Mutating a nanobody against a DUF5615 domain-containing protein

The target was a DUF5615 domain-containing protein from Phnomibacter.

Target sequence: MTNSIAIVTDECVDYAITTTLRNAGFEVYAISEQNPAIKDKDVLAIAFAQQALLITEDKDFGELVIRLQLPNNGILLVKMMEAHSQIKAALVLQILQQYNTTLLKAFSVLDANKFRTRSTT

Starting nanobody, numbered sequentially along the chain: QVQLVESGGGLVQAGGSLRLSCAASRRLSFSSAMAWFRQAPGKEREFVAKIDWLRDSTTYGDSVKGRFTISRDKGKNTVYLQMDSLKPEDTAVYYCAASEDIPLGSGAELFDYWGQGTQVTVSS

Predicted starting complex, target first:
């Protein structure tokens, strides 16, 4: 039984994030496993259809959801390219556990030191 | 820019209580945080407590946990620090701090705005 939100991880997301969330009991659909090499708007459509939070390291999703207002169930942008995979994954897990459903229908940004969020609608 | 004004400091006997307030000059965003730090003479500034605007999630320094309570007034841009069971080692200048984004840690460098501080003196 999952006890939290459904998650889609974008293809370019550090795989340590996917494995860490699964080990913590989250239901994670990984684009890298199922739908490699698809376009960002198709990734977004998959996450929306699954009522899932999209986790990505690609800032271009901001254009799709903030400016273009494409349908979505929330984005978590991880801006920690230089961080060790285990540190990155631990912070992502912490944010999901602490904010859970608050992340839905929001565009959120997580870096090594700070977290911010705004409504996508 | 945000200006922060602390109040409520003073002299109190050990075992006593004091309530600090910090007013912000404008409304902060729902993904902001406010915090209290303190600095005793000759020591580095020490994290005391933090509250985020998003979920009212609170974090406390180990030396004050269970004795101090941070809270806020949803209708005002004000954060409070209720200080109970005060000890002489709690004597310090207490600073209010704020950040436009929610800090993931307790480091002073993570906060953008600072008040001028209010003195708290706990007599033995």
């Amino acid at each position: 039984m999952t006890n939290s939100i459904a998650i889609v991880t974008d293809e370019c997301v550090d795989y340590a994030i996917t494995t860490t969330l699964r080990n913590a009991g989250f239901e994670v659909y990984a684009i890298s496993e199922q739908n490699p090499a698809i376009k960002d708007k198709d990734v977004l459509a998959i996450a929306f259809a699954q009522q899932a939070l999209l986790i990505t390291e690609d800032k271009d999703f901001g254009e799709l959801v903030i400016r273009l207002q494409l349908p979505n169930n929330g984005i978590l942008l991880v801006k920690m390219m230089e961080a060790h995979s285990q540190i990155k994954a631990a912070l992502v897990l912490q944010i999901l556990q602490q904010y859970n459903t608050t992340l839905l229908k929001a565009f959120s940004v997580l870096d090594a030191n700070k977290f911010r969020t705004r409504s996508t609608t | 820019q945000v200006q922060l004004v602390e109040s409520g400091g003073g002299l109190v006997q050990a075992g006593g209580s004091l309530r600090l307030s910090c007013a912000a000059s404008r409304r902060l965003s729902f993904s902001s945080a406010m915090a209290w730090f303190r600095q005793a003479p000759g020591k580095e500034r020490e994290f005391v407590a933090k509250i985020d605007w998003l979920r009212d999630s609170t974090t406390y320094g180990d030396s004050v946990k269970g004795r101090f309570t941070i809270s806020r007034d949803k209708g005002k841009n004000t954060v409070y620090l209720q200080m109970d069971s005060l000890k002489p080692e709690d004597t310090a200048v207490y600073y209010c701090a704020a950040s436009e984004d929610i800090p993931l840690g307790s480091g002073a460098e993570l906060f953008d705005y600072w008040g001028q501080g209010t003195q708290v003196t706990v007599s033995s």

All structures and binding effects here were computed, not measured.

The first trial was I102M in the binder's CDR3, where Ile102 lay against the target's Phe115 and shared a backbone hydrogen bond with it. Incorporating I102M was predicted to reduce affinity. The variant could not be placed reliably on the target. Isoleucine favors an extended backbone, so the more flexible methionine may have supported this pairing with a target strand less well.

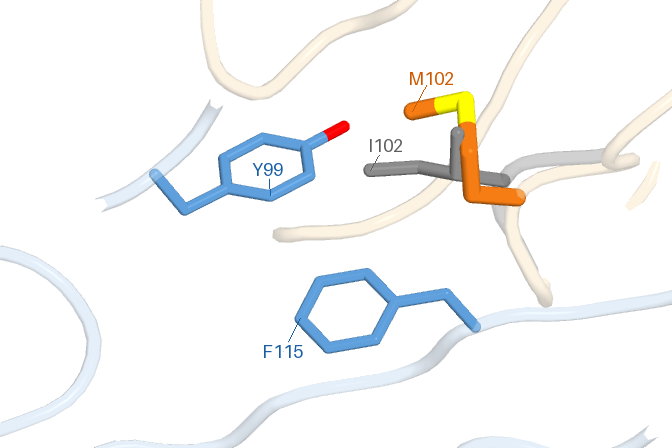
I102M near target Tyr99 and Phe115, with the old side chain gray, the new one orange and target residues blue. The close-ups each come from a single predicted structure, whose polar contacts are dashed; the text goes by what most predictions agree on, which may be fewer bonds.

Next came S57D/D101F/I102V. Ser57 in CDR2 had hydrogen-bonded to target Gln98, while in CDR3, Asp101 touched target Lys114 and formed a salt bridge with Arg116, and Ile102 paired with Phe115. With these mutations, the binder likely ranked far below the parent sequence. No dependable pose emerged, and the blame could not be divided among the three.

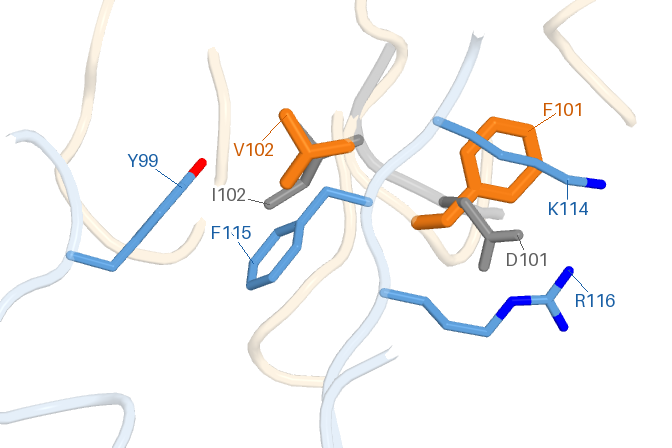
D101F and I102V with target Tyr99, Lys114, Phe115 and Arg116.

L54E changed a CDR2 leucine that rested on target Tyr99, Thr102 and Thr117. One would expect this variant to bind more weakly than the parent sequence. Its binding mode was uncertain. The leucine had bridged a helix and a strand of the target, and a carboxylate there would probably shed water without finding a compensating charge.

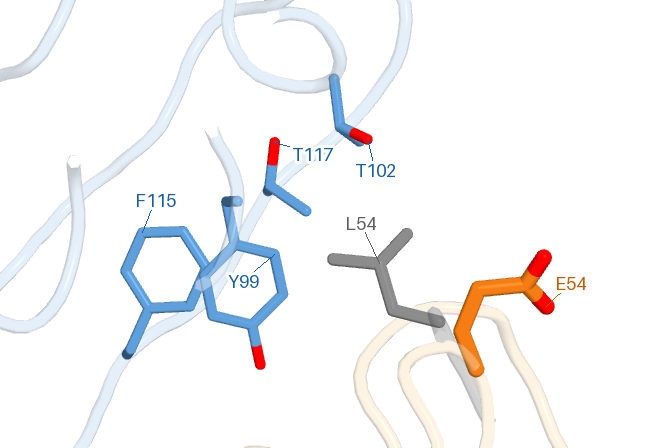
L54E with target Tyr99, Thr102, Phe115 and Thr117.

L110F altered the binder's Leu110 in CDR3, which touched target Asn113 and hydrogen-bonded to Lys114 through its backbone. The substitution was predicted to lower affinity. The model settled on no clear complex, but a rigid ring may have fitted poorly beside this target loop.

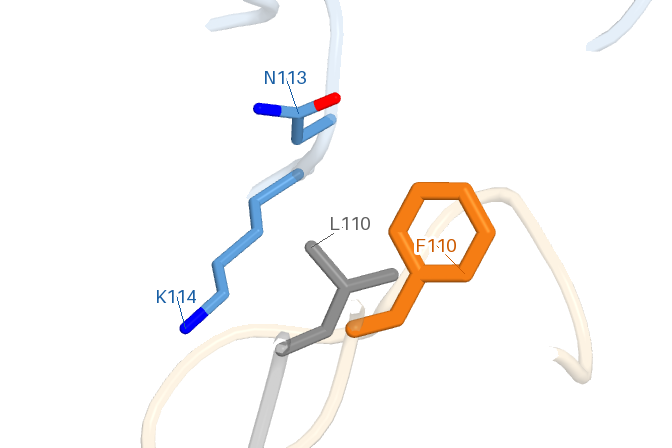
L110F with target Asn113 and Lys114.

S31D/S99K/L104V spanned two loops. Ser31 in CDR1 had hydrogen-bonded to the backbone of target Thr117, and Ser99 in CDR3 to target Lys114. The binder's Leu104 contacted target Leu110, Asn113 and Lys114, with a backbone hydrogen bond to Asn113. This binder likely ranked well below the parent sequence, and it had no trustworthy pose. Placing a lysine near Lys114 could have been costly, though so could either other mutation.

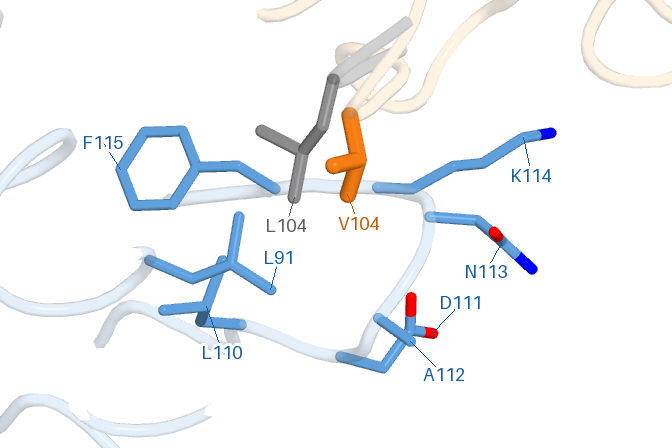
L104V, with the variant laid onto the earlier design's pose, beside target Leu91 and Leu110 through Phe115.

S57Y replaced the CDR2 serine that hydrogen-bonded to target Gln98. One would expect the variant to bind more tightly than the parent sequence. Tyr57 leaned against Gln98, while the binder's Arg55 lost its hydrogen bond to target Thr102. Covering the glutamine with a less polar surface may have been worth more than the lost bonds. This variant became the parent sequence.

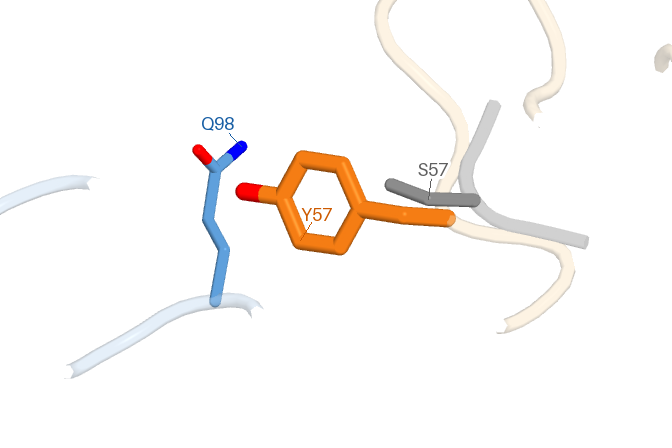
S57Y with target Gln98.

E100D shortened a CDR3 glutamate that had no persistent contact with the target. Incorporating it was predicted to reduce affinity. Asp100 made no lasting contact either, so the interface did not explain the result.

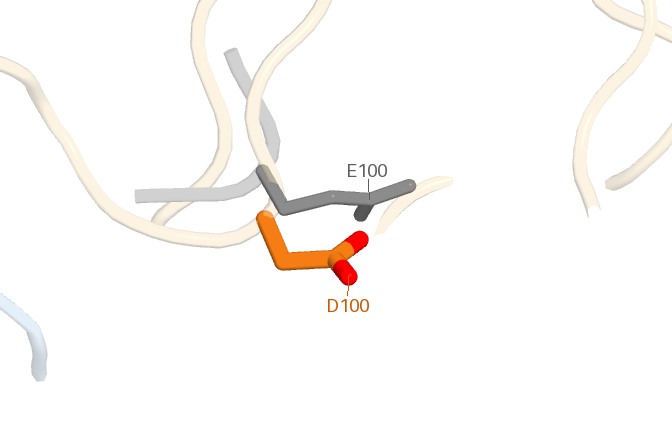
E100D, with no target residue close enough to be drawn.

L104F enlarged the CDR3 leucine that sat against target Leu110, Asn113 and Lys114. With L104F, the binder likely ranked far below the parent sequence. Yet Phe104 kept those contacts and the backbone bond to Asn113, and also reached target Leu91, Ile95 and Phe115. The ring might have crowded the site or strained the loop. Touching more of the target did not make a better prediction.

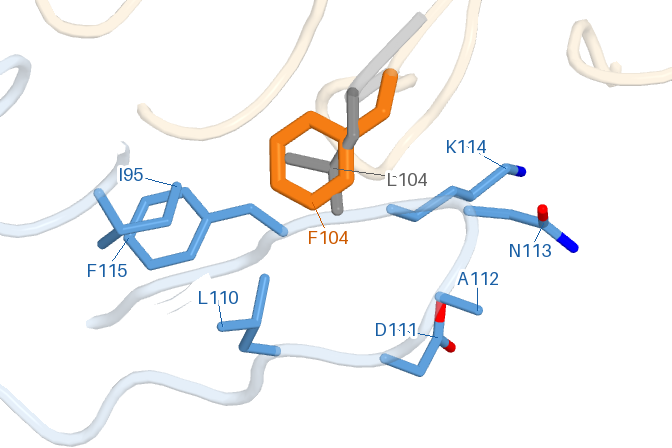
L104F with target Ile95 and Leu110 through Phe115.

S31D was then tried alone, on a parent sequence in which Ser31 nestled against target Arg116 and Thr117. One would expect this variant to bind much more weakly. No credible pose was found. Despite the nearby arginine, this close approach to the strand may have left too little room or water for a carboxylate.

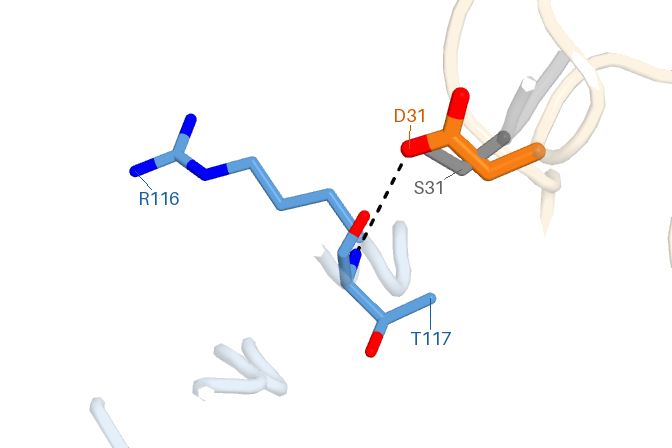
S31D with target Arg116 and Thr117.

D101G removed the CDR3 side chain that touched target Lys114 and formed the salt bridge with Arg116. Incorporating D101G was predicted to boost affinity. Gly101 only grazed Lys114, Phe115 and Arg116, but the backbone of the binder's Glu100 gained a hydrogen bond to Lys114, and its Phe30 reached target Arg118. Ile102 lost its packing against Phe115 while keeping the backbone bond. Glycine perhaps let the loop settle better along the strand, outweighing the salt bridge. The mutation joined S57Y in the parent sequence.

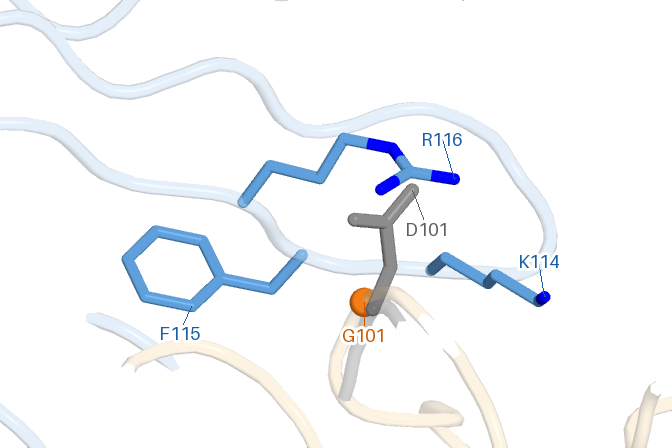
D101G with target Lys114, Phe115 and Arg116.

S99E/I102W/L104D changed three CDR3 residues. Ser99 had hydrogen-bonded to target Lys114, and Ile102 now touched target Tyr99 besides pairing with Phe115. Leu104 contacted target Leu91, Leu110, Asn113 and Lys114. The resulting binder likely ranked far below the parent sequence, and its placement was unresolved. A charge among the leucines and a bulky indole at 102 were both plausible causes, but neither was isolated.

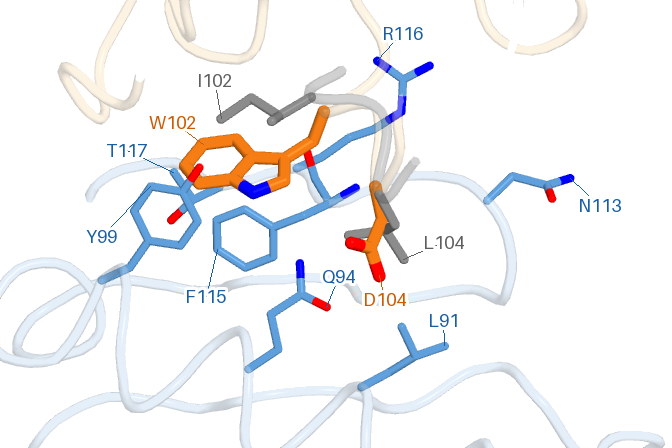
L104D and I102W, with the variant laid onto the earlier design's pose, beside target Leu91, Gln94, Tyr99, Asn113, Phe115, Arg116 and Thr117.

F30S/R55K/P103E touched all three CDRs. Phe30 had rested on target Thr117 and Arg118, Arg55 lay against Tyr99 and hydrogen-bonded to the backbone of Gln98, and Pro103 only brushed Asn113 and Lys114. One would expect far weaker binding than with the parent sequence. There was no reliable complex to inspect. Losing the aromatic ring or the proline's rigidity could have mattered, as could the lysine swap.

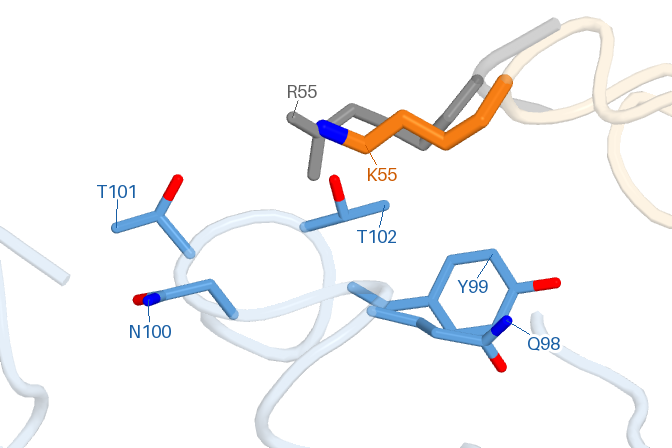
R55K with target Gln98, Tyr99, Asn100, Thr101 and Thr102.

D52Y/R55F/P103F introduced three aromatic residues. Asp52 in CDR2 had hydrogen-bonded to target Tyr99, Arg55 met Gln98 and Tyr99, and Pro103 skimmed Asn113 and Lys114. The combination was predicted to cut affinity sharply and gave no convincing pose. Two new rings may have crowded Tyr99, although the proline change could have been enough by itself.

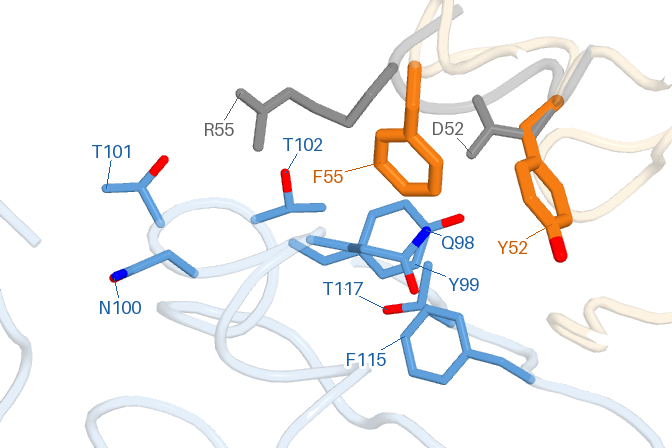
R55F and D52Y, with the variant laid onto the earlier design's pose, beside target Gln98 through Thr102, Phe115 and Thr117.

Y57P replaced the CDR2 tyrosine lying against target Gln98. With Y57P, the binder likely ranked alongside the parent sequence. Pro57 made only slight contact with Gln98, and Arg55 regained its bond to target Thr102. Meanwhile Asp52 lost its bond to Tyr99, Leu54 its contact with Thr117, and Phe30 its contact with Arg118. The aromatic ring was apparently not essential, perhaps because proline compensated by stiffening the loop. The parent sequence kept Tyr57.

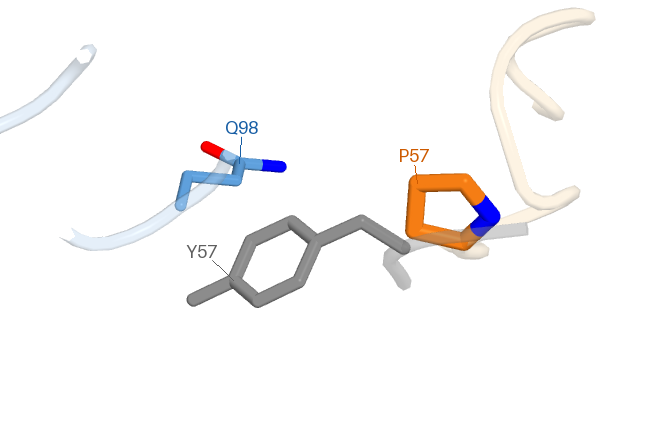
Y57P with target Gln98.

P103Q changed only the CDR3 proline at the fringe of target Asn113 and Lys114. One would expect this variant to bind much more weakly than the parent sequence. The model could not position it with any certainty. Since the proline had so little contact, its job was probably to shape the backbone between Ile102 and Leu104, which both hydrogen-bonded to the target's main chain.

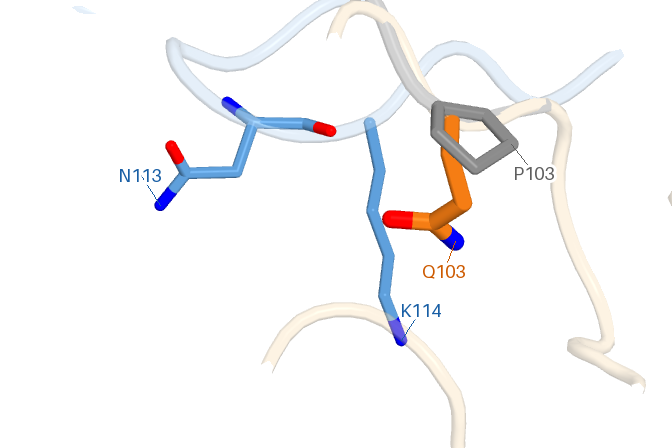
P103Q with target Asn113 and Lys114.

D52L/P103K/L104F replaced the aspartate bonded to target Tyr99, that same proline, and the leucine contacting target Leu91, Leu110, Asn113 and Lys114. Incorporating all three was predicted to reduce affinity greatly, and no well-defined pose resulted. L104F and a proline replacement had each fared badly alone, so little could be concluded about Leu52.

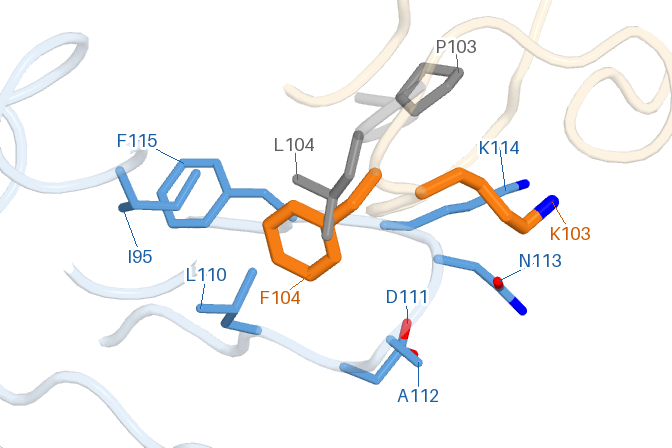
L104F and P103K, with the variant laid onto the earlier design's pose, beside target Ile95 and Leu110 through Phe115.

P103H put histidine in place of the proline that lightly touched target Asn113 and Lys114. This binder likely ranked far below the parent sequence, again without a dependable pose. Histidine has a ring but cannot restrain the backbone as proline does, which supported a structural role for Pro103.

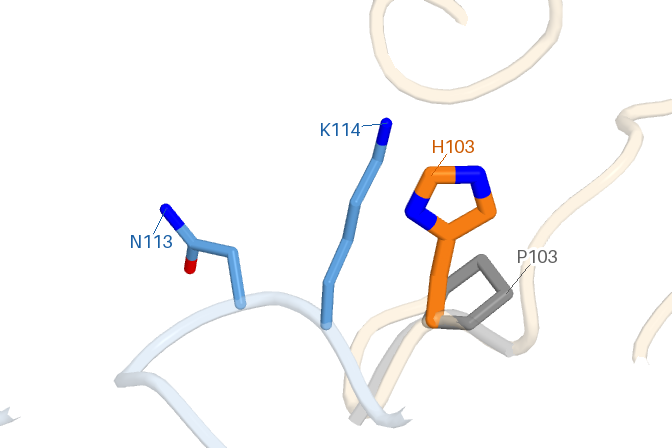
P103H with target Asn113 and Lys114.

D52E/R55L/E100D combined two CDR2 mutations with one in CDR3. Asp52 had hydrogen-bonded to target Tyr99, and Arg55 lay on Tyr99 while bonding to the backbone of Gln98. By now the backbone of Glu100 bonded to both target Lys114 and Arg116. One would expect this variant to bind more tightly than the parent sequence. Glu52 and Asp100 preserved their predecessors' hydrogen bonds, and Leu55 kept the Tyr99 contact but not the bond to Gln98. Tyr57 now bonded to the Gln98 backbone and also touched Tyr99, while Phe30 lost target Arg118 and Leu104 lost target Leu91. A more hydrophobic cover over Tyr99 may have helped, but no single mutation could be credited, and E100D alone had been unfavorable in an earlier parent sequence. All three were carried forward.

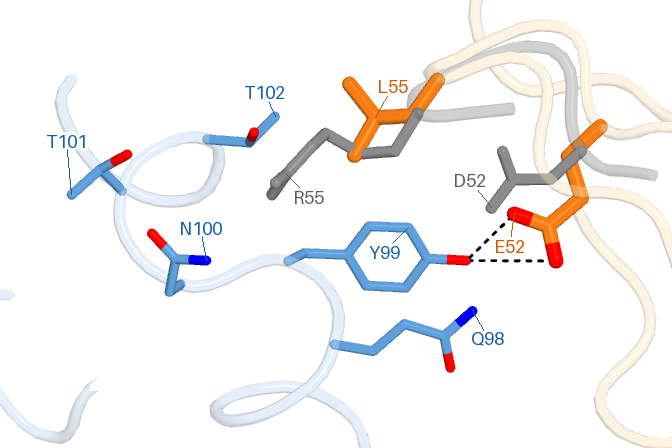
R55L and D52E with target Gln98, Tyr99, Asn100, Thr101 and Thr102.

That variant, D52E/R55L/S57Y/E100D/D101G relative to the start, was the best overall. It was predicted to bind far better than the starting nanobody, and its interface was modelled with confidence.

Final sequence: QVQLVESGGGLVQAGGSLRLSCAASRRLSFSSAMAWFRQAPGKEREFVAKIEWLLDYTTYGDSVKGRFTISRDKGKNTVYLQMDSLKPEDTAVYYCAASDGIPLGSGAELFDYWGQGTQVTVSS

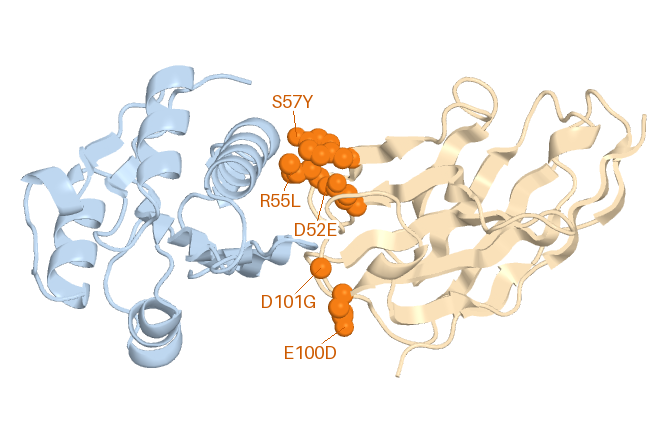
The final complex, with the target pale blue, the binder pale orange and the side chains that differ from the start as orange spheres.

The predictions favored a binder that held two neighboring parts of this target. At the helix bearing Gln98, Tyr99 and Thr102, they favored a largely hydrophobic CDR2 face, with Leu54 reaching across to target Thr117, Leu55 and Tyr57 covering Tyr99, and an acidic residue at 52 hydrogen-bonding to it. Position 57 had some latitude, since proline did about as well as tyrosine.

Along the target's loop and strand from Asn113 to Thr117, the predictions favored backbone hydrogen bonds from binder positions 100, 102 and 104. These went with glycine at 101, isoleucine at 102, proline at 103 and leucine at 104. The binder's Leu110 flanked Asn113, its Ser99 and Asp112 engaged Lys114 through a hydrogen bond and a salt bridge, and its Phe30 and small Ser31 sat against Thr117.

The changes to avoid, by these predictions, were a negative charge at binder position 31 or 54, phenylalanine at 104 or 110, methionine at 102, and replacing Pro103. The salt bridge to target Arg116 was dispensable, and preserving the shape of CDR3 appeared to matter more than adding contacts.